Nanobody mutations against a MIP18 family-like domain-containing protein

The starting design is a 117-residue nanobody with no reliably defined position on its target, a MIP18 family-like domain-containing protein. All structures and effects on binding described here are computed predictions, not measurements.

Target sequence: MAEITKEQVLKVLERVNDPELRVNIVDLGLVYDVEITEDNNVGIDMTLTYPGCPIGPLIQMQVEAALKSIPGVNQVDVRFVWDPPWTPDRMSERLKKARQMGLI

Starting nanobody: EVQLVESGGGLVQPGGSLTLSCAASGFTISNYRMAWYRQAPGKKRELVAYIWGTGITYYMKSVKGRFTISRDNAKNSVYLQMNSLRAEDTAVYYCAASYTLKRVDYWGQGTLVTVSS

Backbone model:
């Protein structure tokens, strides 16, 4: 009886990159919320760096595939949300510090 | 103007069935996770069931196997089929719409279900 955790979900999502920025979607702060039901369904609220980004369907497909690779996951629901709008402040602390220092 | 309007409530005997309907106007439910909540007298409002845009469903333990949530995006409506009703199912039932996982954006006014012998 495998228990799926939010940490496990986020780790798997680190495999998915924004191809334009070459940074994983978790470090970019694109994953707004995760819910795991008692029946091992996984819901994801995520965003893109701007609405109408043409790679959105590709990223959604990659997220769904990554989640389905977790043993015990039943169904997945990935949804793009736009409120609040994404800003660079949502990036991980490591990524924000690198930007402040001019390294990226 | 956004509205959720519930209907189908009423008085029913234990073991009976009811179908609740929720008609949405002012927005399209296809972009929302839809749910039914209930509140019995003197109790806090509790989640009964939800249905996500992809058709994924959840039910509270006490209703699982007896209640079925469904949605019809073309009719902009959500339904709750309630079978094998018990006295403890007596409550005001509310339709709810959520854009994000953690908050309800819109509530209906509620429809009363009374299960009494």

Residues are numbered sequentially along each chain, not by an antibody scheme. Each candidate is made from, and compared with, the best design so far, called the parent sequence. All mutations are in the binder.

The first candidate combines p.Trp52Arg in CDR2 with p.Thr100Arg and p.Leu101Asn in CDR3, and it ranks worse than the starting design. It gives up two hydrophobic side chains and adds positive charge, but neither design settles into a dependable pose, so contacts cannot explain the difference.

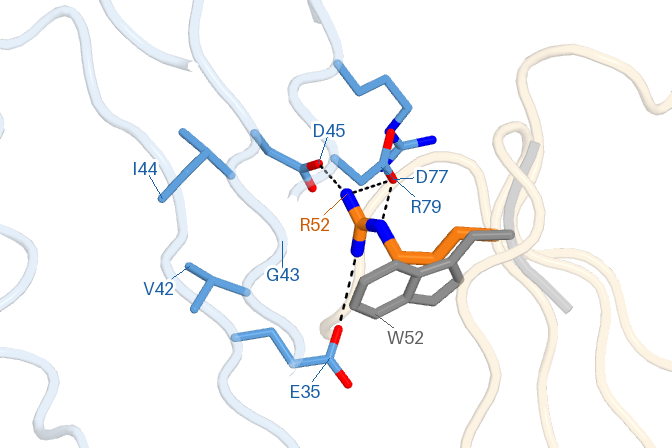
Binder p.Trp52Arg, with the old side chain in gray, the new one in orange, and target residues including Glu35, Asp45 and Asp77 in blue. Throughout, dashed lines are the polar contacts of just the one model drawn; some don't hold up in repeat predictions, and the text doesn't count them.

With p.Gly53Glu and p.Tyr58Asn in CDR2 and p.Tyr99Trp in CDR3, the nanobody is predicted to bind far better. It now takes a defined position on the target's strands and adjoining loops. Binder Glu53 forms a salt bridge with target Arg79, despite lying near the like charge of target Asp77. Binder Trp99 rests against the same arginine and makes a backbone hydrogen bond to it, while binder Asn58 touches target Thr37 and hydrogen-bonds to the backbone of target Glu38. An acid and a broad aromatic ring are plausible partners for arginine, though no single mutation can be credited. This becomes the parent sequence.

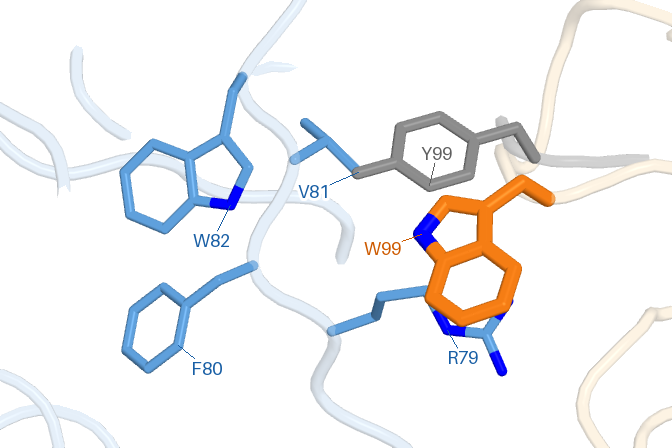
Binder p.Tyr99Trp with target Arg79, Phe80, Val81 and Trp82.

Adding p.Asn31Asp and p.Tyr32Trp in CDR1 and p.Thr100Arg in CDR3 gives a candidate that ranks better. Binder Thr100 contacts only target Val81. Arginine keeps that contact and also reaches the target's Tyr32, forms a salt bridge with its Asp33 and hydrogen-bonds to its Asp83 backbone, so a long cation seems suited to this acidic patch. Binder position 31 keeps its backbone bond to target Arg79, and binder position 32 makes no lasting contact in either form. All three mutations are carried forward.

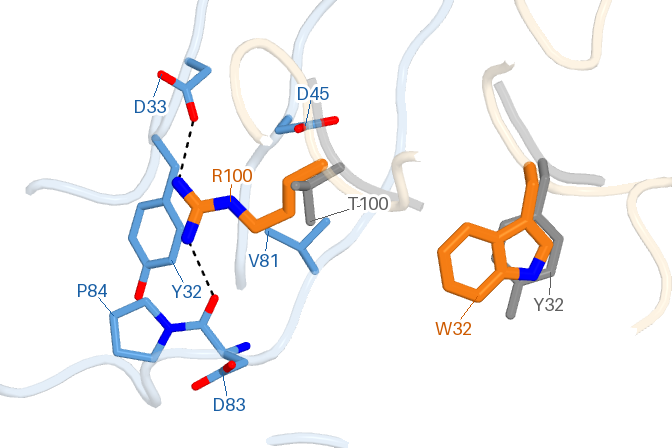
Binder p.Thr100Arg and p.Tyr32Trp with target Tyr32, Asp33, Val81 and Asp83.

A candidate carrying p.Ile56Asp and p.Asn58Leu in CDR2 and p.Leu101Tyr in CDR3 ranks far worse. It can no longer be placed reliably. In the parent sequence, Ile56 lies against target Asn41 and Gln75, and Leu101 nestles among target Asp33, Glu35, Gly43, Ile44 and Asp45. Extra negative charge facing an acidic surface, a bulkier ring and the loss of binder Asn58's hydrogen bond could each contribute.

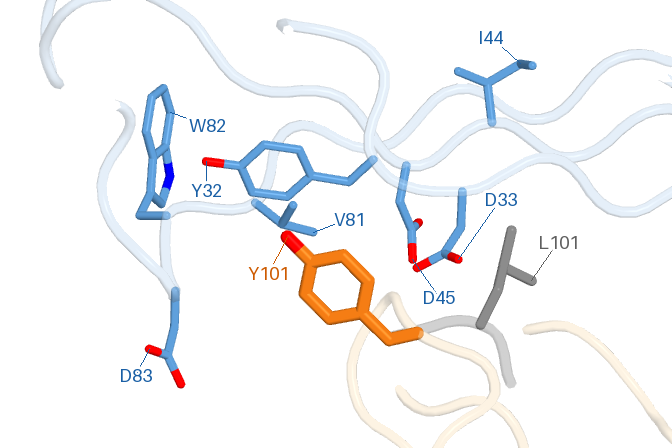
Binder p.Leu101Tyr, overlaid on the parent sequence's pose, with target Asp33, Ile44 and Asp45.

The combination of p.Glu53Arg, p.Asn58Tyr and p.Trp99Arg is predicted to bind far more weakly. Its pose is uncertain. The acid and the aromatic ring that engage target Arg79 both become positively charged, which probably replaces attraction with repulsion.

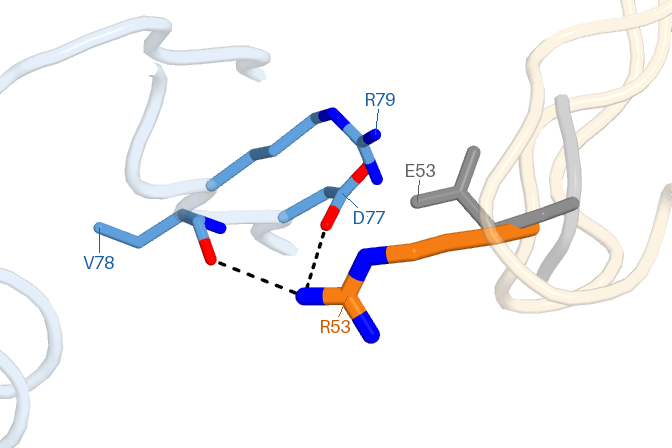
Binder p.Glu53Arg with target Asp77, Val78 and Arg79.

Restoring three starting residues through p.Asn58Tyr, p.Trp99Tyr and p.Arg100Thr ranks far worse. Binder Thr100 holds only target Val81, without the arginine's salt bridge or hydrogen bond. Binder Tyr58 leans on target Glu38 instead of bonding to its backbone, and binder Tyr50 loses target Glu35 and Thr37. Binder Tyr99 makes the same kinds of contact as tryptophan, so the lost polar interactions are the more visible explanation.

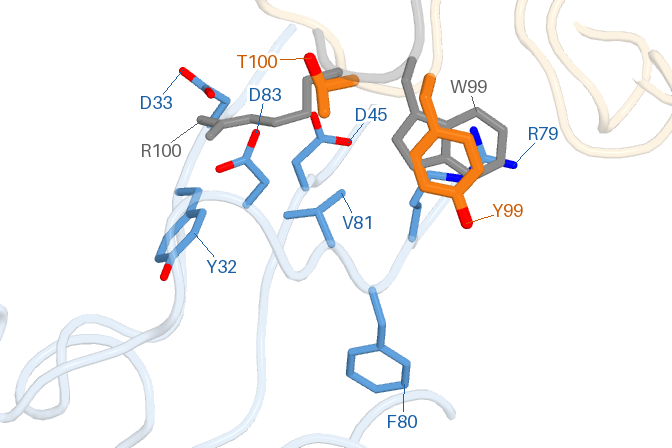
Binder p.Arg100Thr and p.Trp99Tyr with target Asp33, Arg79, Val81 and Asp83.

With p.Asp31Thr in CDR1 and p.Tyr50Phe and p.Tyr59His in CDR2, the candidate ranks about the same. Binder Thr31 still bonds to target Arg79 through the backbone, and binder position 59 only grazes target Glu38 either way. Binder Phe50 stays against target Glu35 and Thr37 but lacks the hydroxyl that bonds to the glutamate, suggesting that this bond adds little. The parent sequence is retained.

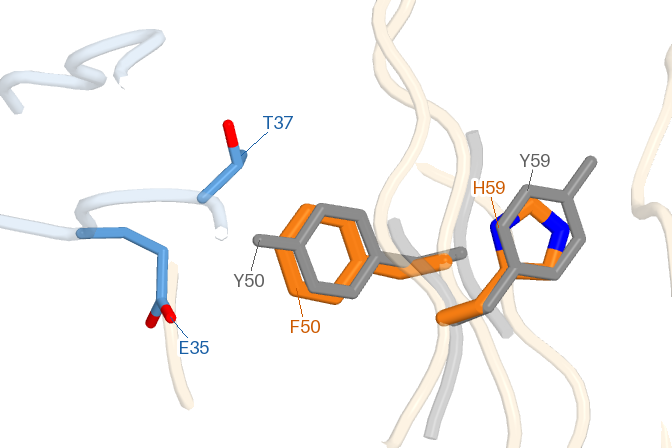
Binder p.Tyr50Phe and p.Tyr59His with target Glu35 and Thr37.

Pairing p.Ile29Val in CDR1 with p.Tyr50Asn in CDR2 yields a nanobody predicted to bind more tightly. Neither new residue touches the target consistently, so the contacts of binder Tyr50 are gone. So are the salt bridge from binder Lys102 to target Glu35 and the bond from binder Asn58 to target Glu38. In exchange, binder Trp52, Glu53 and Ile56 gain packing against target Asn41, Arg79 and Asp77, respectively. A smaller residue at position 50 may let CDR2 settle differently, although the contacts do not clearly explain the gain. Both mutations join the parent sequence.

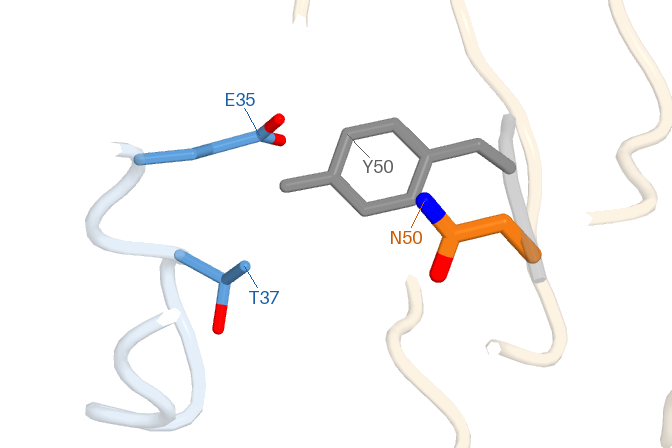
Binder p.Tyr50Asn with target Glu35 and Thr37.

The next candidate has p.Glu53Ser, p.Ile56Pro and, in CDR3, p.Lys102Pro, and is predicted to bind far worse. No trustworthy pose emerges. Serine cannot form the salt bridge to target Arg79. The prolines may distort the loops where binder Ile56 meets target Asn41, Gln75 and Asp77, and where binder Lys102 bonds to the backbone of target Val34.

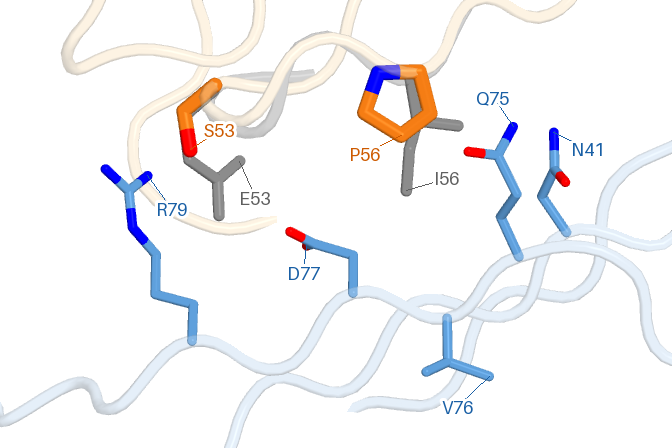
Binder p.Ile56Pro and p.Glu53Ser, overlaid on the parent sequence's pose, with target Asn41, Gln75, Asp77 and Arg79.

Introducing p.Thr54His in CDR2 with p.Trp99Tyr and p.Leu101Tyr makes the design rank far worse. The mutated positions offer little explanation, since all keep their contacts, including the hydrogen bond from binder position 54 to target Asp77. Elsewhere, binder Arg33 loses its salt bridge to target Asp77 and its packing against target Arg79, and binder Thr57 loses its backbone bond to target Asn41. The new rings may shift the nanobody enough to disturb these interactions.

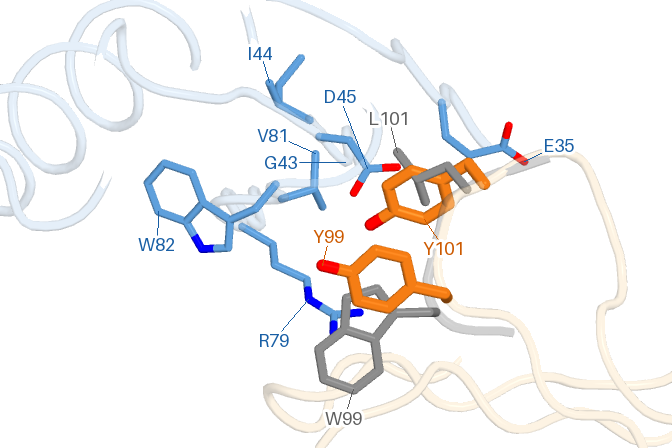
Binder p.Leu101Tyr and p.Trp99Tyr with target Glu35, Asp45, Arg79 and Val81.

The candidate with p.Asp31Leu, p.Tyr59Ala and p.Arg103Met, one mutation in each CDR, is predicted to bind more weakly. Binder Leu31 preserves the backbone bond to target Arg79, and binder Met103 gives up only a glancing contact with target Asp33. The likelier cost is in CDR2, where positions 59 and 57 lose their backbone bonds to target Asp39 and Asn41. Binder Arg100 also stops packing against target Asp45.

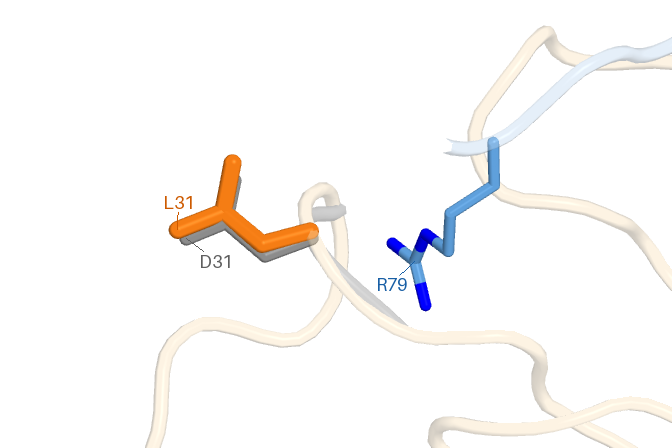
Binder p.Asp31Leu with target Arg79.

Together, p.Thr57Val, p.Tyr59Asp and p.Leu101Asp rank far worse. The nanobody's placement becomes unclear. In the parent sequence's pose, binder Asp101 would sit among target Asp33, Glu35 and Asp45, and binder Asp59 near target Glu38 and Asp39. Charge repulsion is a reasonable inference at both sites.

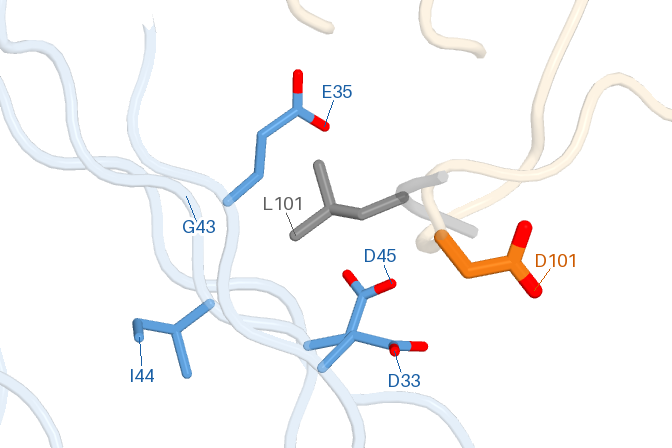
Binder p.Leu101Asp, overlaid on the parent sequence's pose, with target Asp33, Glu35 and Asp45.

A nanobody bearing p.Glu53Arg and p.Lys102Asn is predicted to bind worse. Binder Arg53 puts a like charge beside target Arg79 in place of a salt bridge. Binder Asn102 keeps the bond to the target's Val34 backbone and removes a positive charge near its Lys6, but no longer rests against its Glu35. Any relief there appears too small to offset the losses.

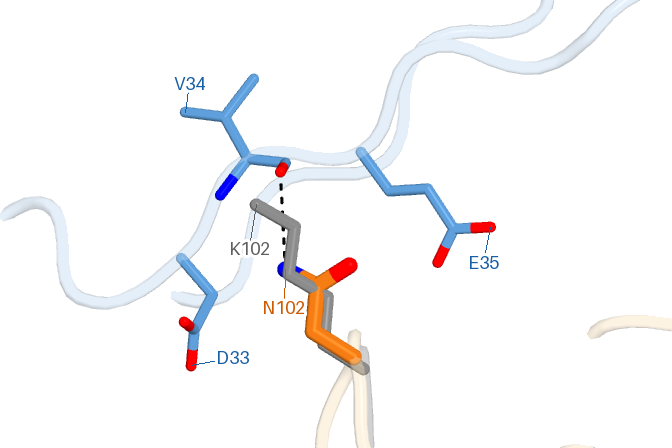
Binder p.Lys102Asn with target Asp33, Val34 and Glu35.

When p.Thr54His, p.Ile56Asn and p.Trp99Gln are combined, the candidate ranks far worse. Binder His54 only brushes target Asp77, with no hydrogen bond. Binder Asn56 retains target Gln75 but loses target Asn41 and Asp77. Binder Gln99 keeps the backbone bond to target Arg79 without lying against it. These polar amides seem to be poor substitutes for the nonpolar surfaces of isoleucine and tryptophan.

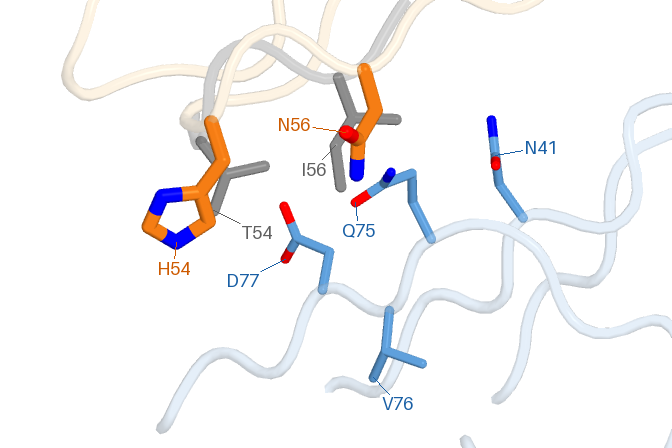
Binder p.Ile56Asn and p.Thr54His with target Asn41, Gln75 and Asp77.

With p.Asp31Glu, p.Glu53Tyr and p.Trp99Tyr, the design is predicted to bind more weakly. Binder positions 31 and 99 keep their contacts. Binder Tyr53 lies across the target's Asp77 and Arg79 and bonds to its Val78 backbone, but the salt bridge is gone, as is the bond from binder Thr54 to target Asp77. The ring's new contacts apparently do not compensate.

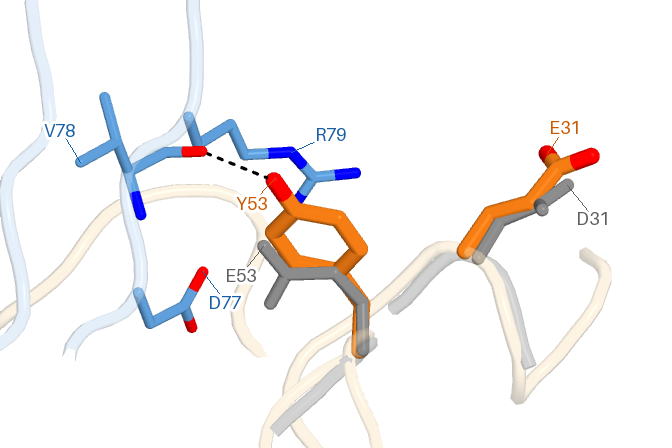
Binder p.Glu53Tyr and p.Asp31Glu with target Asp77, Val78 and Arg79.

A candidate joining p.Arg33Gln in CDR1 to p.Glu53His and p.Arg100Lys ranks far worse. Binder Arg33 forms salt bridges with target Asp45 and Asp77, whereas glutamine makes no persistent contact. Binder His53 hydrogen-bonds to target Asp77 and Arg79 but forms no salt bridge. Binder Lys100, though still positive, loses the arginine's bridges to target Asp33 and Asp45. Binder Lys102 picks up a bridge to target Asp33, which seems insufficient to replace this charged network.

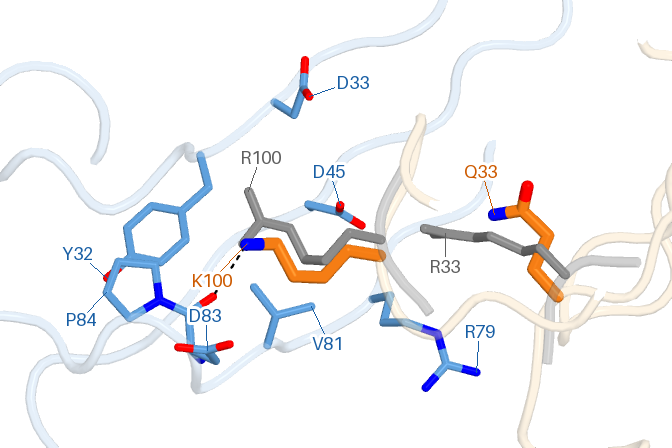
Binder p.Arg100Lys and p.Arg33Gln with target Asp33, Asp45, Arg79 and Asp83.

The best design overall is the parent sequence carrying p.Ile29Val, p.Asn31Asp, p.Tyr32Trp, p.Tyr50Asn, p.Gly53Glu, p.Tyr58Asn, p.Tyr99Trp and p.Thr100Arg. It ranks far better than the starting design, and its interface is predicted with confidence.

Final nanobody: EVQLVESGGGLVQPGGSLTLSCAASGFTVSDWRMAWYRQAPGKKRELVANIWETGITNYMKSVKGRFTISRDNAKNSVYLQMNSLRAEDTAVYYCAASWRLKRVDYWGQGTLVTVSS

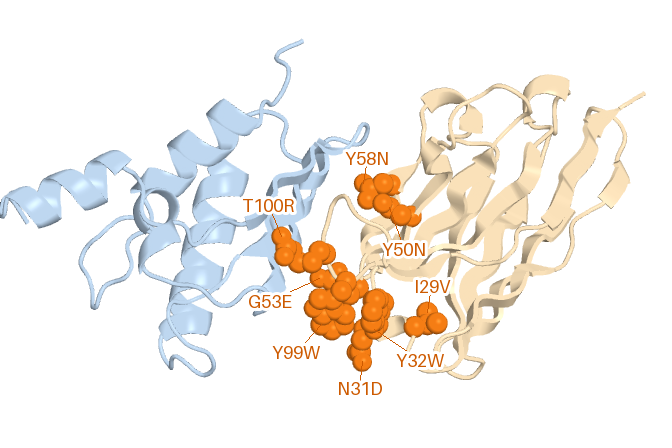
The whole final complex, with the target in pale blue, the binder in pale orange and side chains that differ from the start as orange spheres.

The predictions favor a binder that matches a largely acidic set of strands while accommodating the target's Arg79. Because mutations always come in groups, preferences at single positions remain inferences. Arginines at binder positions 33 and 100 pair with the target's Asp33, Asp45 and Asp77, while glutamate at binder position 53 and tryptophan at 99 engage target Arg79. Nonpolar packing comes from binder Trp52, Ile56 and Leu101, and the small polar binder residues Thr54 and Asn58 supply hydrogen bonds. Along the target's Glu38 to Asn41 stretch, binder Thr57, Tyr59 and framework Lys61 add backbone bonds, and framework Lys64 forms a salt bridge with target Asp39.

Binder position 31 keeps its backbone bond with every side chain tried, and position 50 needs no aromatic ring. The predictions disfavor binders that replace Glu53 or Trp99, shorten Arg33 or Arg100 (even to lysine at 100), put polar residues or proline at 56, introduce histidine at 54, or exchange Leu101 for an acid or a bulky ring.